# Substitutions in a minibinder against S-adenosylmethionine tRNA ribosyltransferase

Target sequence: MQHYEEIATTILSTATHRGAEKSTCPSEIARMLFPDNWRNHMQDVREVATDLHKKGSVVITQKGVPVDVEHMKGPVRIKISKIN

Starting binder sequence: MVDISGMSAKEAKKFLRERPLSGKEAAEAVLEYLRKRRREARGKKKARRKLAREASPLLAIAQRKIPRETGVESEEHRRIAREALEEYMKLLQ

The two are predicted to dock like this:
Amino acid sequence: MQHYEEIATTILSTATHRGAEKSTCPSEIARMLFPDNWRNHMQDVREVATDLHKKGSVVITQKGVPVDVEHMKGPVRIKISKIN
Amino acid sequence: MVDISGMSAKEAKKFLRERPLSGKEAAEAVLEYLRKRRREARGKKKARRKLAREASPLLAIAQRKIPRETGVESEEHRRIAREALEEYMKLLQ
């Protein structure tokens, strides 16, 4: 995937800055990286977030609860994983 | 290669931005920083959390100025940047 490193870095840095109790979202990440055409990159951001989730780096939530990433529909939030 | 492991992440970020290093040299410094600091934080939950928060801006430095040309230099730089990302992600596990 093109831009994987840029997208992953931006997700992780944004989520880390907000801490474990706050979140970001795919549209926010896309607008930071691709302000002129951010809608065209929404799926790329969702795919990278899914990969980071599978690797244990972030938690993807809907309505405050972790989502099944294989069945995501609609808006999601992204939070940094807790370091235990 | 420049050794920044004795610096805080904020000091390292400033140092790398102000020095006339190539993008690849900066990426190498970030990778080594993360490797050394992750080893030092092993088994120390608070230290790992602090490192993860402070070091995330260094990942962007590792990716800056990757040459557009295809070839050995750009492939090496891209590989180093990916290794730095992978080292960072281990902090979150």

The target is a Bacteroidota S-adenosylmethionine tRNA ribosyltransferase, or possibly one domain of it. The 93-residue binder starts with helices 3 and 4 against a helical face formed by target Y4, E5, A8, T9, L12, S13 and T16. It also reaches target L52, K55, S57, I80, I83 and N84.

All structures and changes in binding described here are predictions, and none has been measured. Each mutant is made from and compared with the baseline, the best design so far. Residues belong to the binder unless marked as the target's.

## The contact faces of helices 3 and 4

R49H and L59G alter helix 3, where R49 rests on target I83 and L59 on target T9. The mutant underperforms the baseline by a wide margin in silico. No reliable binding mode emerges. Glycine removes a packing side chain and tends to destabilize helices, but its effect cannot be separated from that of the histidine.

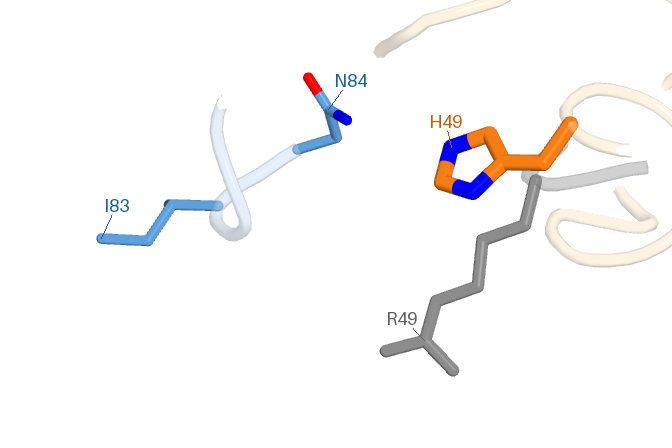
R49H is shown with target I83 and N84, with the old side chain gray, the new one orange and target residues blue. Throughout, dashed lines are the polar contacts of just the one model drawn; the text follows the consensus of the predictions, so the two can differ.

Y88L replaces a helix 4 tyrosine that lies against target L12 and hydrogen-bonds to target T16. In silico, it underperforms severely. Its placement is uncertain, perhaps because the starting interface depends on a hydrogen bond that leucine cannot make.

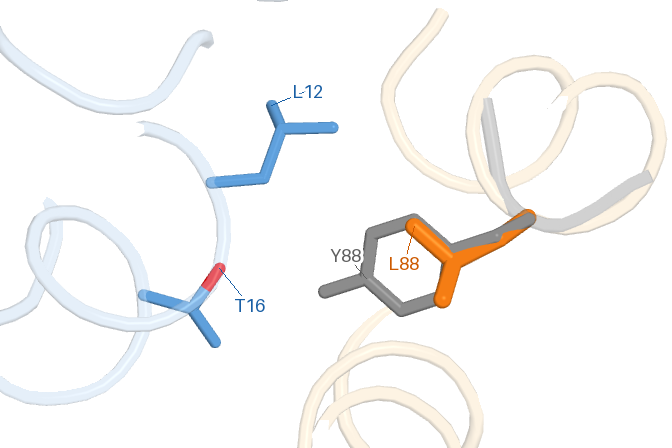
Y88L is overlaid on the baseline pose beside target L12 and T16.

R82E reverses the charge of a helix 4 residue that contacts target Y4 and forms a salt bridge with target E5. Predicted performance falls far below the baseline. The complex is poorly defined, plausibly because an attractive charge pair gives way to repelling carboxylates.

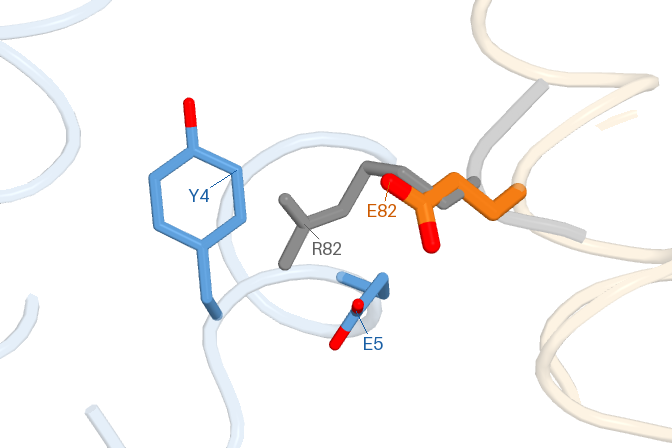
R82E is shown with target Y4 and E5.

K45R changes the helix 3 contact with target N84, and L85I the helix 4 contact with target A8. Together they greatly underperform in silico. With no dependable pose, the cause is unclear, although β-branched isoleucine generally suits a helix less well than leucine.

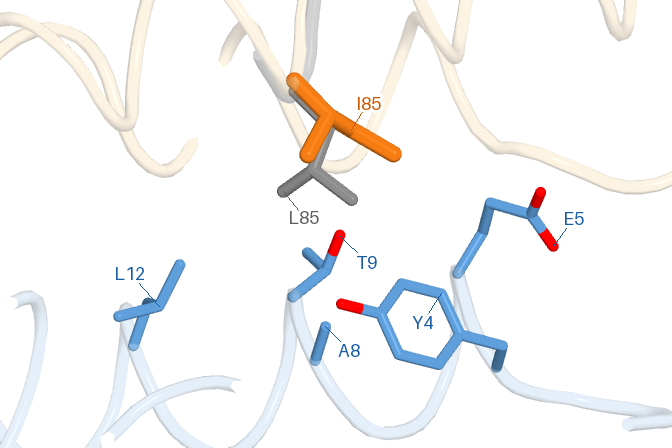
L85I is overlaid on the baseline pose among target Y4, E5, A8, T9 and L12.

R49F and M89L replace the arginine on target I83 and a helix 4 methionine nestled among target L12, L52 and K55. This mutant underperforms in silico. Its docking is uncertain, and branched leucine may fit less easily than flexible methionine, though R49F could also be responsible.

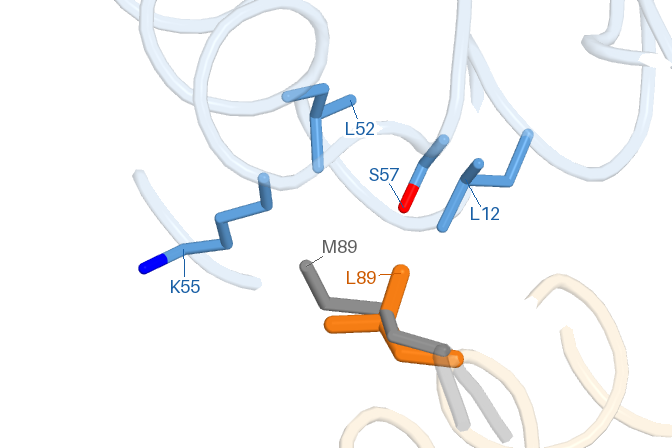
M89L is shown with target L12, L52, K55 and S57.

R49T and M89T put threonine at those same contacts. The computed result is far worse than the baseline. Again no pose is trustworthy. Both mutants are consistent with a need for a long, flexible side chain at one or both positions.

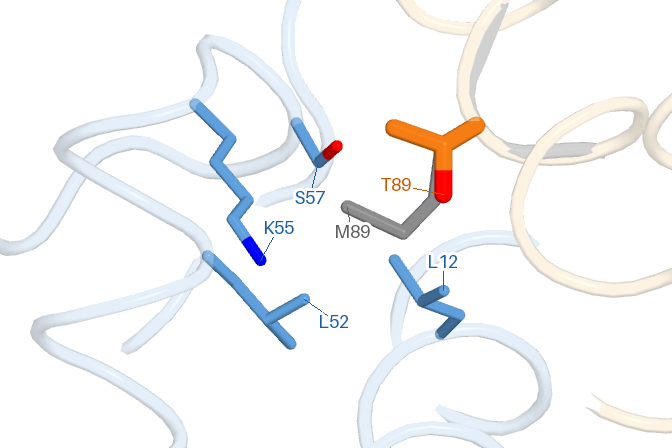
M89T is overlaid on the baseline pose with target L12, L52, K55 and S57.

A52Y enlarges a helix 3 alanine that grazes target T16 and I83, while Q63N shortens a glutamine that hydrogen-bonds to target T9 and the backbone of target E5. The pair underperforms heavily in silico. The binder cannot be placed reliably, possibly because tyrosine crowds the interface or asparagine falls short of its partners.

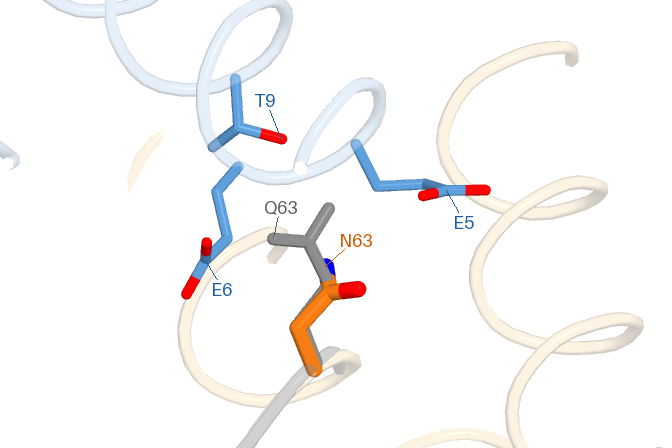
Q63N is overlaid on the baseline pose near target E5, E6 and T9.

P57F, at a helix 3 position with no persistent target contact, is combined with Y88L, at the tyrosine touching target L12 and T16. This mutant far outperforms the starting design in silico and becomes the baseline. F57 only brushes target S13, and L88 keeps the contact with target L12. Elsewhere, K45 meets target I83 and S56 gains a hydrogen bond to target T16.

Since Y88L alone fares poorly, the comparison credits P57F, at least when L88 is present. Proline lacks the backbone NH used in helical hydrogen bonding, so a more regular helix 3 may matter more than the ring's light contact.

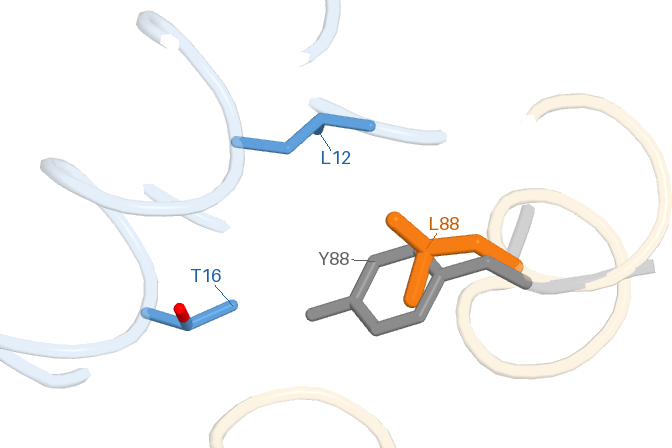
Y88L, made together with P57F, is shown with target L12 and T16.

K45Q and R82F remove the lysine now on target I83 and the arginine that touches target Y4 and pairs with target E5. In silico, the mutant falls far short of the new baseline. It has no well-defined pose. As with R82E, loss of the salt bridge is a plausible cause, though K45Q may contribute.

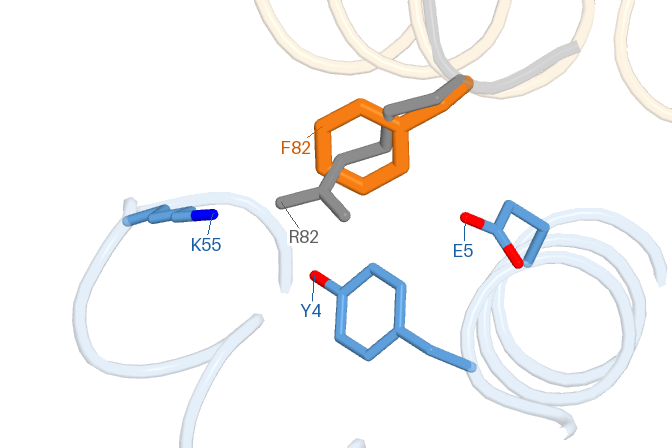
R82F is overlaid on the baseline pose with target Y4, E5 and K55.

## The interface margins and helix 3

E69M replaces a glutamate late in helix 3 that has no lasting contact with the target. It underperforms sharply in silico. M69 finds no steady partner either, yet the binder shifts. S56 and F57 meet target H17, and S56 trades its hydrogen bond to target T16 for packing. L59 loses its packing against target T9, as does Q63 against target E5. The contacts do not explain why the binder moves.

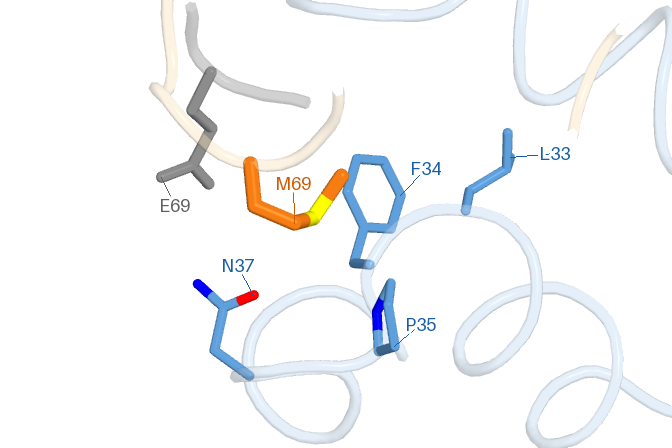
E69M is shown with target L33, F34, P35 and N37, with the earlier binder overlaid on the new pose.

L92R puts a charge at the end of helix 4, where leucine sits against target S57 and I80. The result is a large drop in predicted performance. In a shifted pose, R92 hydrogen-bonds to the backbone of target S81, and S56 to that of target H17. However, K45 and R49 leave target I83, and R53 leaves target T16. The new polar bonds apparently do not make up for the lost packing.

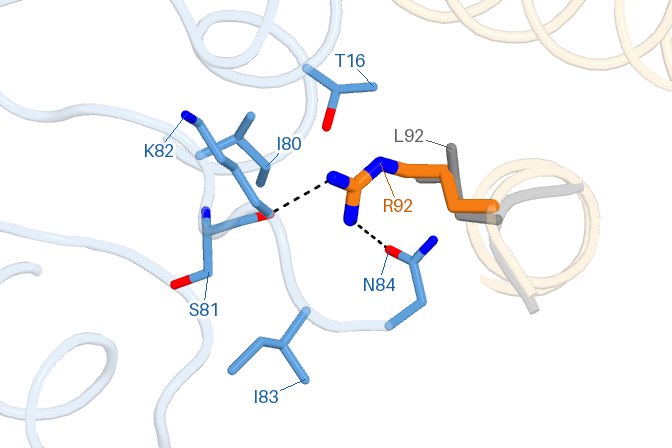
L92R is shown with target T16, I80, S81, K82, I83 and N84, with the earlier binder overlaid on the new pose.

S56L replaces the serine that touches target S13 and hydrogen-bonds to target T16, and L59R replaces the leucine on target T9. The baseline far outperforms this mutant in silico. No convincing complex forms, which suggests that extra bulk at 56, charge at 59, or both fit poorly against the target helix.

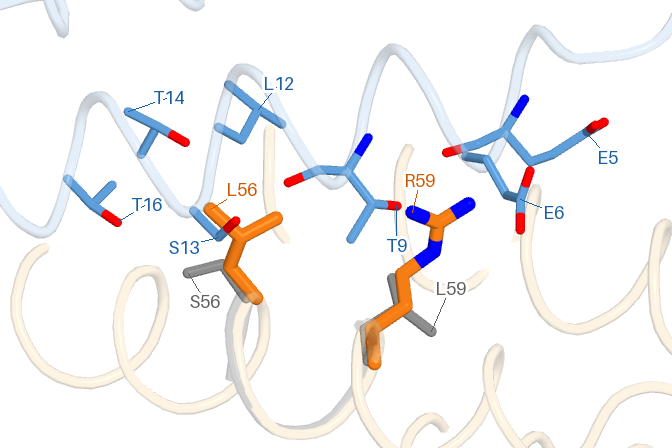
S56L and L59R are overlaid on the baseline pose with target E5, E6, T9, L12, S13, T14 and T16.

R48L changes a helix 3 arginine that now only skims target I83, and H77L a helix 4 histidine without a steady target partner. The mutant outperforms the baseline in silico, and both substitutions carry forward. Neither leucine adds a firm contact. Instead, F57 settles against target H17 and Q63 against target E6, while the hydrogen bonds from S56 to target T16 and from Q63 to target T9 disappear. Leucine's preference for helices may help indirectly, but neither substitution can be credited alone.

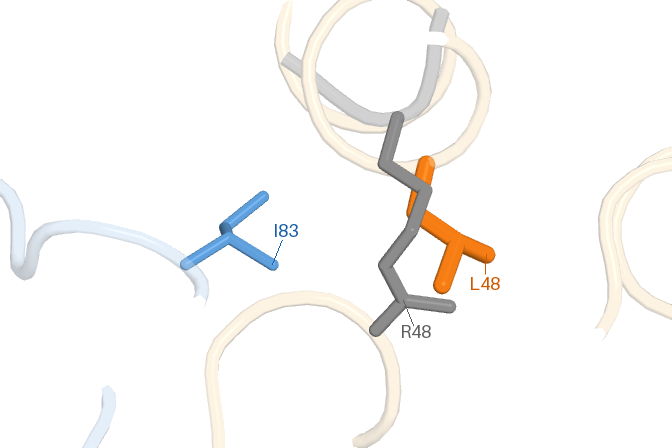
R48L is shown with target I83.

P67L replaces another helix 3 proline with no stable target contact. It outperforms in silico and joins the baseline. The binder shifts, with L67 lying against target L33, V72 against target F34 and S56 against target T16. Q63 leaves target E5 and E6 and hydrogen-bonds to target T10, while L59 releases target T9. Leucine probably helps by engaging the hydrophobic patch at target L33 and F34, and it may also regularize the helix.

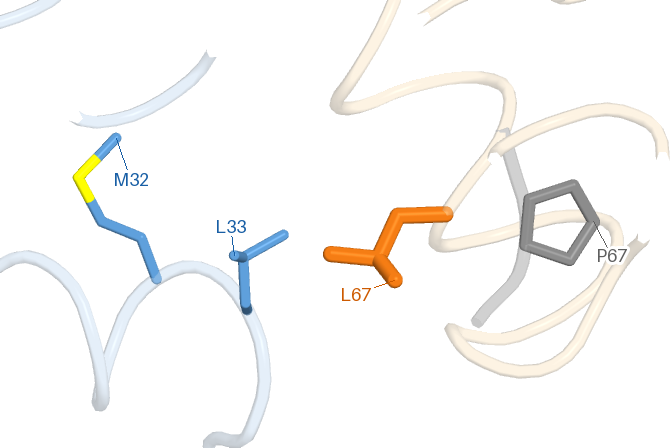
P67L is shown with target M32 and L33, with the earlier binder overlaid on the new pose.

## Positions facing the target's first helix

Q63F exchanges the glutamine bonded to target T10 for an aromatic residue. In silico, this mutant underperforms by a large margin. Its binding mode is unresolved. Phenylalanine is bulkier and cannot make that hydrogen bond. Together with the earlier mutant containing Q63N, this suggests that both reach and polarity matter here.

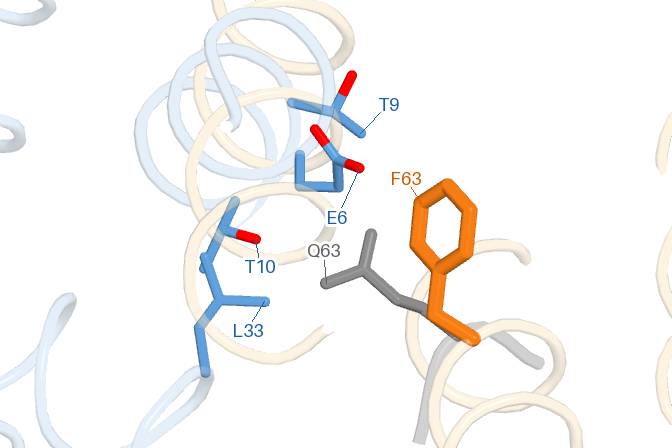
Q63F is overlaid on the baseline pose with target E6, T9, T10 and L33.

L88F restores a ring where leucine now contacts target S13. The mutant strongly underperforms in silico. F88 lies against target L12, and the binder regains older contacts, including those of L59 and Q63 with target T9. It loses the hydrogen bonds from Q63 to target T10 and from E73 to target H3, and V72 leaves target F34. A ring at 88 may favor the earlier arrangement, in which tyrosine is useful, at the expense of the newer one.

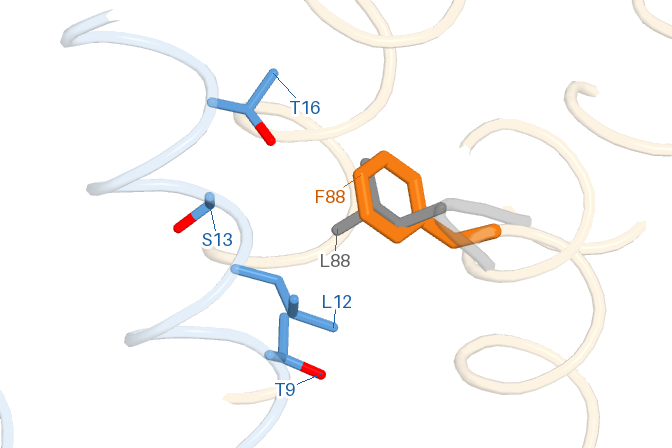
L88F is shown with target T9, L12, S13 and T16.

## The whole interface

The best design carries R48L, P57F, P67L, H77L and Y88L. It far outperforms the starting design in silico, and its interface is predicted with confidence.

Final binder sequence: MVDISGMSAKEAKKFLRERPLSGKEAAEAVLEYLRKRRREARGKKKALRKLAREASFLLAIAQRKILRETGVESEELRRIAREALEELMKLLQ

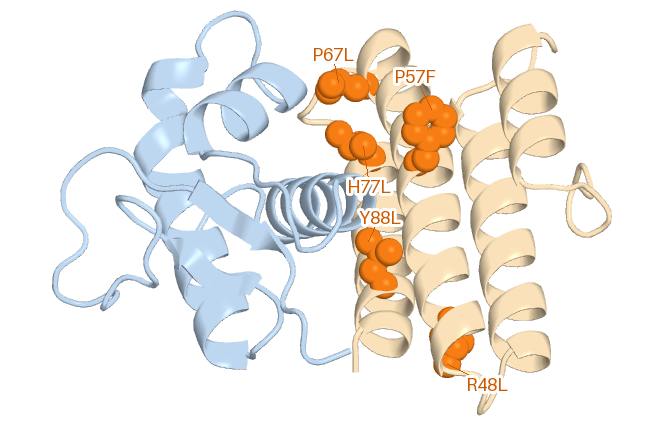
The final complex is shown with the target pale blue, the binder pale orange and side chains that differ from the start as orange spheres.

The predictions favor a binder that lays two helices along the target's first helix and covers hydrophobic patches on either side. On helix 3, they favor a small residue at 56 against target S13 and T16, phenylalanine at 57 on target H17, and glutamine at 63 bonded to target T10. Nonpolar L67 and V72 cover target L33 and F34, while E73 in the loop bonds to target H3.

On helix 4, nonpolar L85, L88, M89 and L92 meet target A8, S13, L12 and I80, respectively. R78 and R82 lie against the acidic target E6 and E5, and L77 also reaches target E6. The backbones of A81 and L85 hydrogen-bond to target T9. Several of these positions, including 72, 73, 78 and 81, are supported only by the modelled structure.

The predictions disfavor proline at 57 or 67, an acid at 82, arginine at 92, methionine at 69 and, in the final arrangement, phenylalanine at 63 or 88. They also favor judging substitutions in context, since leucine at 88 is costly on its own yet belongs to the best design alongside F57.